Q: The target is a DUF2293 domain-containing protein from Mesorhizobium: MTAPTGRRRAIAKALTALLPLAPYADMEKIRTDAGSVHMKTLPPTIAVWLATIAHIRHMHTDYEKLLAEGYDRDSARFFVIEQTNIMLTRWRATRLLDADDEEE

The starting binder is a nanobody: QVQLQESGGGLVQAGGSLRLSCAASGFLVSRAGIGWYRQAPGKEREFVAWIDGSGIILYADSVKGRFTISRDNAKNTVYLQMNSLKPEDTAVYYCARLRFTFHEKYSYWGQGTQVTVSS

The predicted pose of the binder on its target:
């Protein structure tokens, strides 16, 4: 059974509202992640936000590179907040990442 | 170890109020997304309210205007103030911390607290 049509539509709507200028390939990955079983208890707007940050941090910042180079998680996270927000700004996102959103 | 403990449930008459607490340990509520959910007998668990580290708040339509989520960072506790309660609000209420990053996809749930609203 595929995911309910209503939730799929709500995710697509929330994603378009959050990231009006994101490239298609990024939008498709984020949409897929937000619709995953791991996110089914979250409202679509929250699911889309979390999937967006996970995607940008992994694909469009130095975060994974810094971890591989031995930086601790807190340092790597702080370093890439600006990189993440630069990308969100380029995509005309309606929300930016706050330094206080990230935990250990 | 991440733990969440709900409290504050009970029996209340329709139109009454209750305040639920979600005491957290093992992480800082000031830096995390915390949600309230509820489950009535024979029904699926449903979303009620959300607050994240940046202070963004979201409510389910069924409770908007009646329920208020807040937090006290000094006590590492999230609250759900429930006003104008209706029999339909009867459920076990859970708080949950959900985390989704590239490497970490997990949720932690409290044990729940029963709220019963009599007519």
């Amino acid at each position: 059974m595929t995911a309910p049509t209503g939730r799929r539509r709500a995710i697509a709507k929330a994603l378009t509202a959050l990231l009006p200028l994101a490239p298609y390939a990024d939008m498709e990955k984020i949409r897929t992640d937000a619709g995953s079983v791991h996110m089914k208890t979250l409202p679509p707007t929250i699911a889309v936000w979390l999937a967006t940050i996970a995607h940008i941090r992994h694909m469009h910042t130095d975060y994974e590179k810094l971890l591989a180079e031995g930086y601790d998680r807190d340092s790597a996270r702080f370093f890439v907040i600006e990189q993440t927000n630069i990308m969100l700004t380029r995509w005309r996102a309606t929300r930016l990442l706050d330094a206080d959103d990230e935990e250990e | 170890q991440v733990q969440l403990q709900e409290s504050g449930g009970g029996l209340v008459q329709a139109g009454g109020s209750l305040r639920l607490s979600c005491a957290a340990s093992g992480f800082l509520v000031s830096r995390a997304g915390i949600g309230w959910y509820r489950q009535a007998p024979g029904k699926e668990r449903e979303f009620v309210a959300w607050i994240d580290g940046s202070g963004i708040i979201l409510y389910a339509d069924s409770v908007k205007g009646r329920f208020t989520i807040s937090r006290d960072n000094a006590k590492n506790t999230v609250y759900l103030q429930m006003n104008s309660l209706k029999p339909e609000d009867t459920a076990v209420y859970y708080c949950a911390r959900l985390r989704f990053t590239f490497h970490e996809k997990y949720s932690y749930w409290g044990q729940g607290t029963q709220v019963t609203v009599s007519s």

Where does it sit?

A: On a largely helical surface that includes target residues His38 to His58, with charged loop residues such as Arg95 alongside. Numbering runs sequentially along each chain, without an antibody scheme. All structures and outcomes here are computed, and none is confirmed by experiment.

Q: Binder Arg99, in CDR3, touches target Glu103 and lies near the like-charged Arg77. Does R99E weaken or strengthen the grip?

A: Neither; the predicted grip is essentially unchanged, so the parent sequence, our best so far, stays. Glu99 forms salt bridges with target Arg73 and Arg77, but the pose shifts and other contacts go, perhaps cancelling the gain.

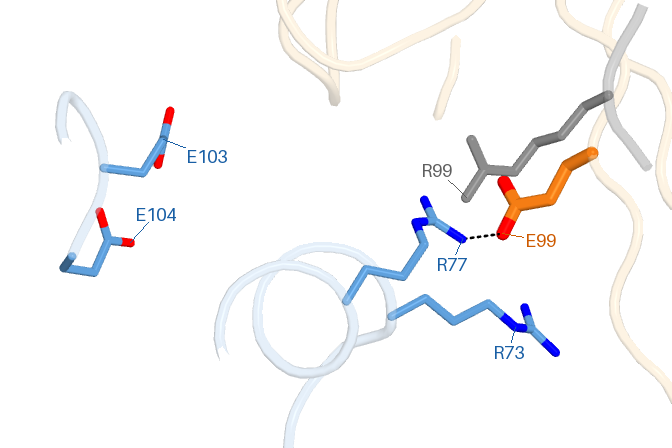
R99E near target Arg73 and Arg77, with the old side chain gray, the new one orange and target residues blue. Dashes in these pictures mark polar contacts in a single prediction; some don't hold up in repeat predictions, and the text doesn't count them.

Q: Binder Phe100 rests against target Asp33, His38, Met39, Leu50, Ala51 and Ala54. How does F100R affect the bound state?

A: It is predicted to be greatly destabilised, and no reliable pose emerges. This largely nonpolar pocket probably cannot accommodate a charge. Phe100 stays.

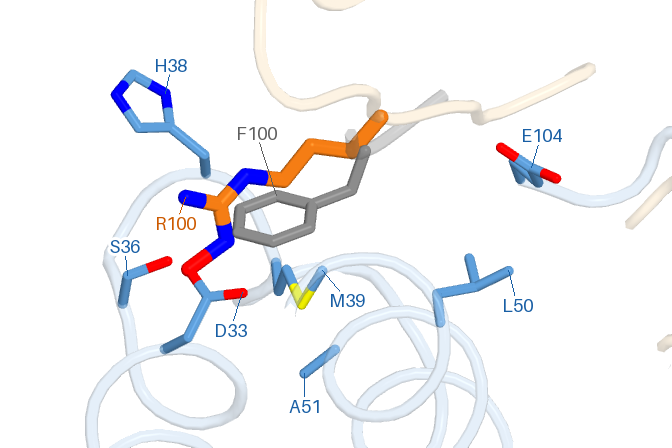
F100R with target Asp33, His38, Met39, Leu50 and Ala51.

Q: Binder Ile56, in CDR2, touches target Arg95. If we make I56F, do we lose affinity?

A: No, we are predicted to gain it. Phe56 keeps that contact and also reaches target Ile46, so the larger ring probably covers more nonpolar surface. I56F joins the parent sequence.

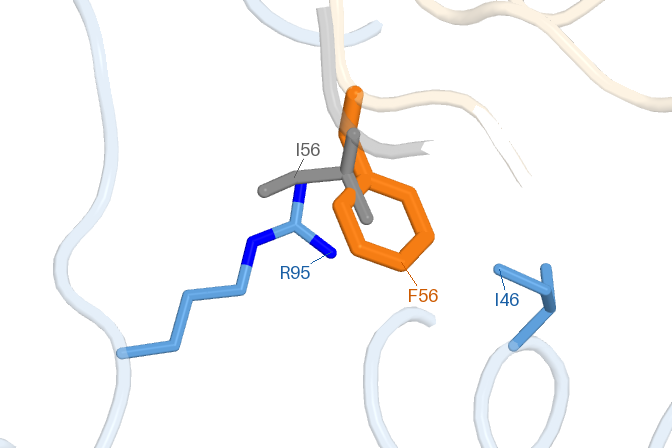
I56F with target Ile46 and Arg95.

Q: Binder Phe100 still lies against target Met39, Ala51 and Ala54. True or false: the F100K variant binds less tightly than the parent sequence.

A: True, far less tightly in the prediction, with no dependable placement. Lysine, like arginine, brings a flexible, charged chain where a nonpolar ring seems to be needed.

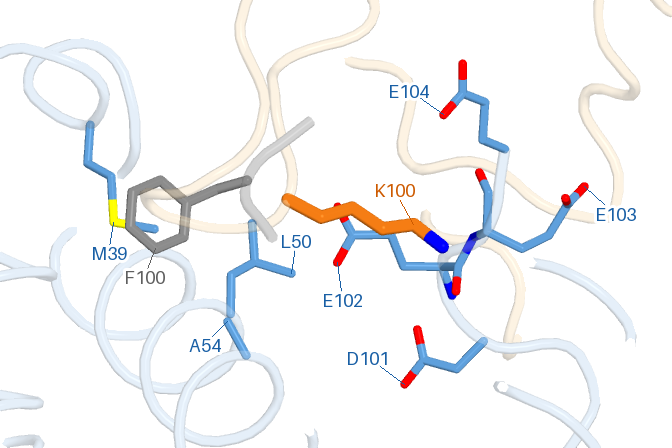
F100K laid onto the earlier design's pose, with target Met39, Leu50 and Ala54.

Q: Binder Trp50, in CDR2, contacts target Leu42 and Ile46. Would W50V make the binder better?

A: Probably not; it looks far worse, and its position on the target becomes uncertain. Valine is hydrophobic too, but presumably too short to cover this patch.

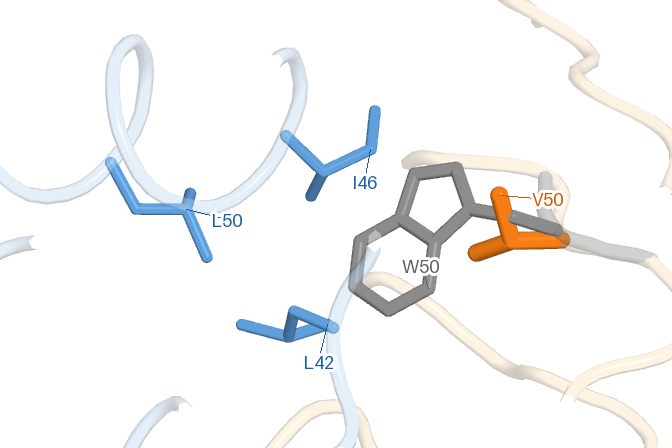
W50V laid onto the earlier design's pose, with target Leu42, Ile46 and Leu50.

Q: With Phe56 present, binder Arg99 remains near target Arg77 and hydrogen-bonds to the backbone of target Glu103. Does binding get worse or better with R99E now?

A: Most likely neither, by the prediction, so Arg99 stays. Glu99 pairs with target Arg77, but again the pose shifts, which may offset the better charge match.

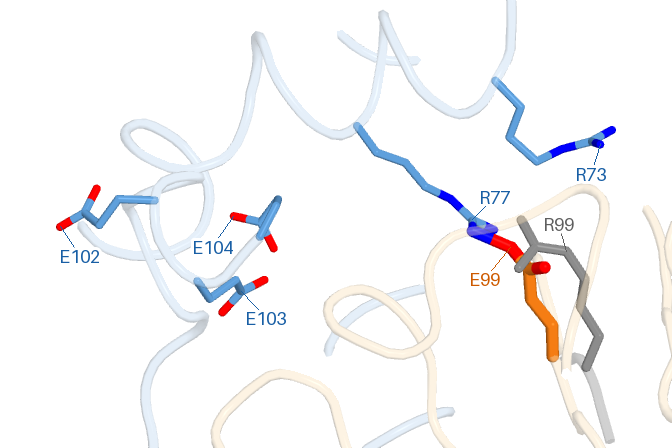
R99E with target Arg73, Arg77 and Glu103.

Q: Binder Lys105, in CDR3, touches target His38. Does K105L weaken or strengthen the grip?

A: It strengthens the predicted grip. Leu105 nestles against target His38, Met39 and Leu42, and its backbone hydrogen-bonds to His38. Binder His103 also trades its hydrogen bond with target Glu64 for bonds to Asp33 and His38. Leucine likely suits this nonpolar surface better than lysine does, and K105L is carried forward.

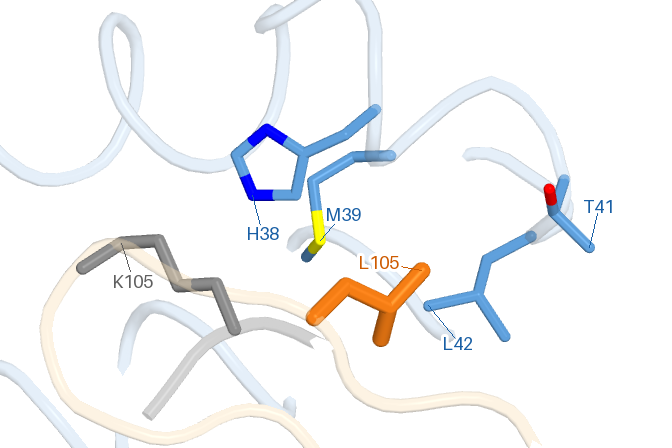
K105L with target His38, Met39, Thr41 and Leu42.

Q: How would you characterise the impact of L105N, replacing that leucine against target His38, Met39 and Leu42?

A: The modelled bound state is destabilised, so Leu105 stays. Asn105 touches only His38, as lysine did. Since asparagine is near leucine in size, hydrophobic character seems to be what counts.

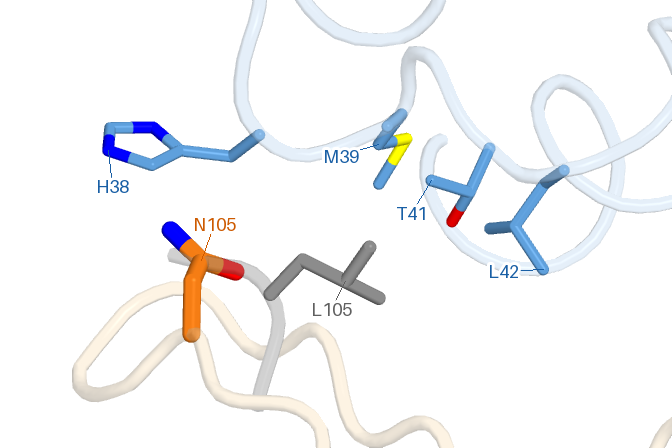
L105N with target His38, Met39, Thr41 and Leu42.

Q: Binder Thr101, in CDR3, touches target Glu104. If we make T101D, do we lose affinity?

A: No, predicted affinity rises. The new aspartate forms salt bridges with target Arg57 and Arg77 and hydrogen bonds with His58 and Tyr63, suggesting that a carboxylate complements this basic, polar site. Nearby, binder Arg99 pairs with target Asp74, and binder Phe102 reaches target Leu67 and Arg73. T101D enters the parent sequence.

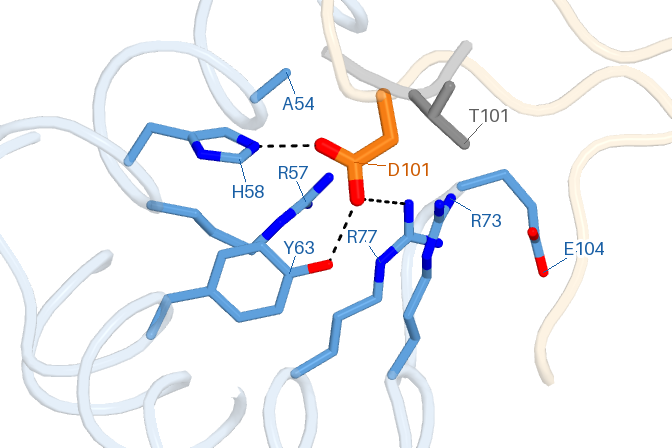
T101D with target Arg57, His58, Tyr63 and Arg77.

Q: Binder Glu104 only grazes target His38. True or false: the E104L variant binds less tightly than the parent sequence.

A: False; predicted binding is roughly equal, and the change is not kept. Leucine also just brushes His38, so it probably buries little extra surface.

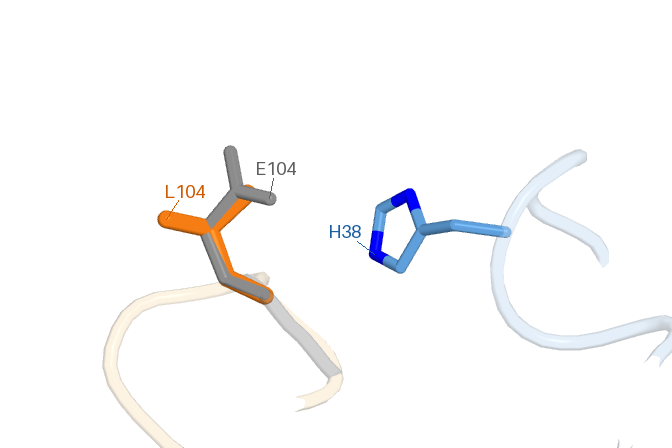
E104L with target His38.

Q: Binder Phe102 lies against target His58, Leu67 and Arg73. Would F102E make the binder better?

A: Probably not; it looks worse. The glutamate makes a salt bridge with target Arg73, but loses the ring's packing and sits near the like-charged target Glu64. Binder Asp101 also loses hold of target Tyr63. Together these costs seem to outweigh the new ion pair.

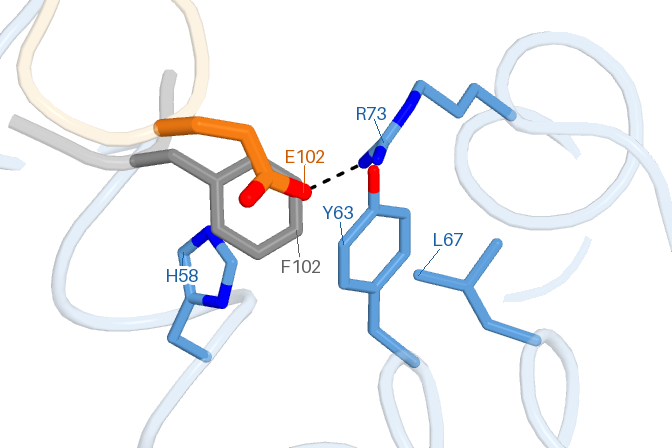
F102E with target His58, Tyr63, Leu67 and Arg73.

Q: Back at binder Glu104, on the fringe of target His38, does binding get worse or better with E104T?

A: Neither is expected, and Glu104 stays. Threonine hardly meets His38 either. With charged, nonpolar and small polar residues faring alike, this side chain appears to matter little.

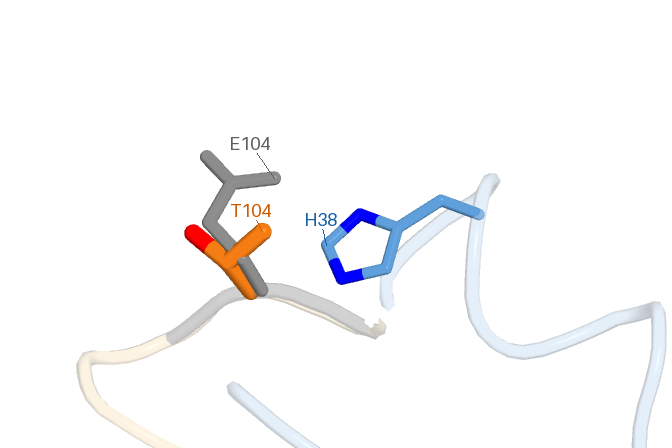
E104T with target His38.

Q: Binder Arg31, in CDR1, makes only glancing contact with target Asp100 and Glu103. Does R31K weaken or strengthen the grip?

A: Neither; the computed grip is about the same. Lys31 touches target Glu102 and Glu103, but this acidic chain end may be too mobile to offer much. Arg31 is retained.

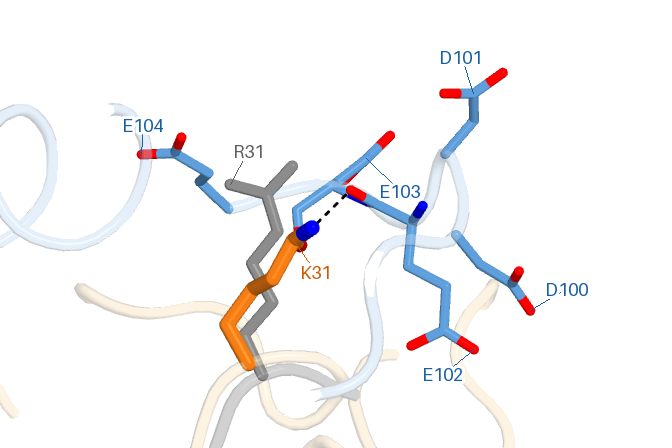
R31K with target Asp100, Glu102 and Glu103.

Q: And how does R31S, removing that positive charge from beside the target's acidic tail, affect the bound state?

A: It is essentially unaltered in the prediction, and the parent sequence stands. Ser31 has no lasting target contact, which suggests that the interface does not depend on this side chain.

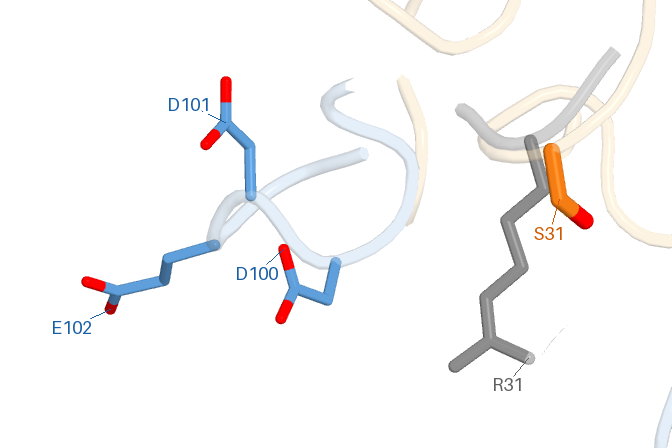
R31S with target Asp100, Asp101 and Glu102.

Q: Binder Leu98, in CDR3, leans on target Leu42. If we make L98D, do we lose affinity?

A: Yes, predicted affinity falls. The aspartate scarcely reaches Leu42, and target Thr41 loses both its backbone hydrogen bond with binder Tyr37 and its contact with binder Trp109. A charge beside this nonpolar patch probably unsettles the neighbouring framework contacts.

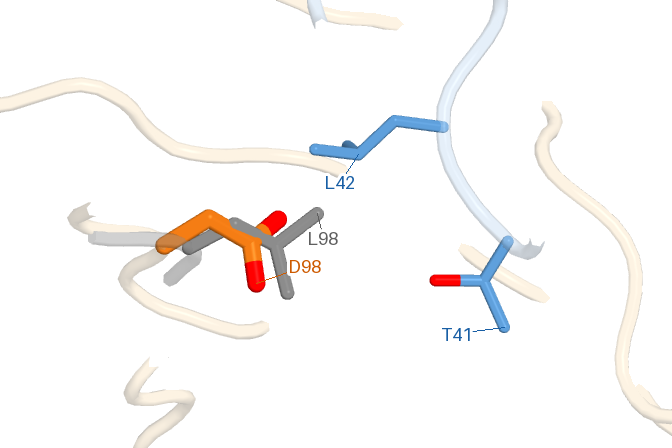
L98D with target Thr41 and Leu42.

Q: Binder Gly33, in CDR1, has no consistent contact with the target. True or false: the G33A variant binds less tightly than the parent sequence.

A: True, it is predicted to bind less tightly. Ala33 makes no regular contact either, so direct contacts do not explain this. However, binder Leu98 parts from target Leu42, and binder Trp109 from target Thr41. The added methyl may disturb the binder's own packing or backbone shape.

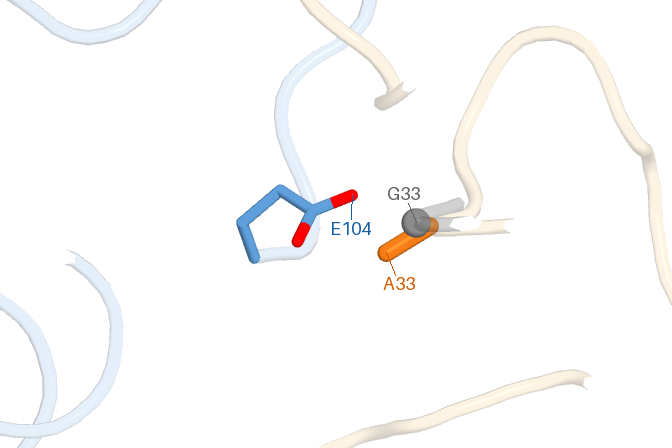
G33A with target Glu104.

Q: Binder Asp101 engages target Arg57, His58, Tyr63 and Arg77. Would D101M make the binder better?

A: Probably not; it looks far worse. Methionine loses those salt bridges and hydrogen bonds and merely skims target Glu104, while binder Arg99 loses its pairing with target Asp74. As threonine also does worse than aspartate here, the carboxylate is the likely key.

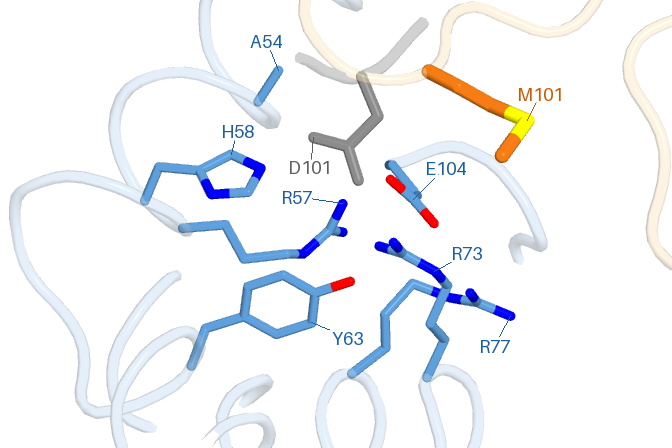
D101M with target Arg57, His58, Tyr63 and Arg77.

Q: Which design comes out best overall?

A: The one carrying I56F, K105L and T101D, which has a confidently modelled interface and is predicted to bind far better than the start: QVQLQESGGGLVQAGGSLRLSCAASGFLVSRAGIGWYRQAPGKEREFVAWIDGSGFILYADSVKGRFTISRDNAKNTVYLQMNSLKPEDTAVYYCARLRFDFHELYSYWGQGTQVTVSS

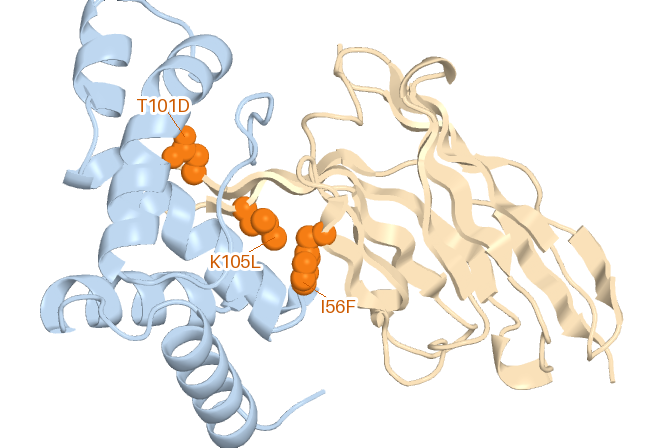
The whole final complex, with the target pale blue, the binder pale orange and the side chains changed by I56F, T101D and K105L as orange spheres.

Q: So what does this target want from a binder?

A: The predictions favor broad nonpolar coverage beside a well-placed negative charge. In CDR3, that means Phe100 in the pocket around target Met39, Ala51 and Ala54, Phe102 against target His58, Leu67 and Arg73, and between them Asp101 facing target Arg57 and Arg77. The target's stretch from Met39 to Ile46 favors large hydrophobic partners: aromatic rings at binder positions 50 and 56, and leucines at 98 and 105. Binder Gly33 is best left as glycine, while binder positions 31 and 104 tolerate the changes tried.

The predictions argue against a positive charge at binder position 100, an acid at 98 or 102, a polar residue at 105, a small one at 50, or losing the carboxylate at 101. They also suggest that a new salt bridge alone is not enough: it may bring nothing when the pose shifts, as at 99, and may cost more than it gains when it replaces good packing, as at 102.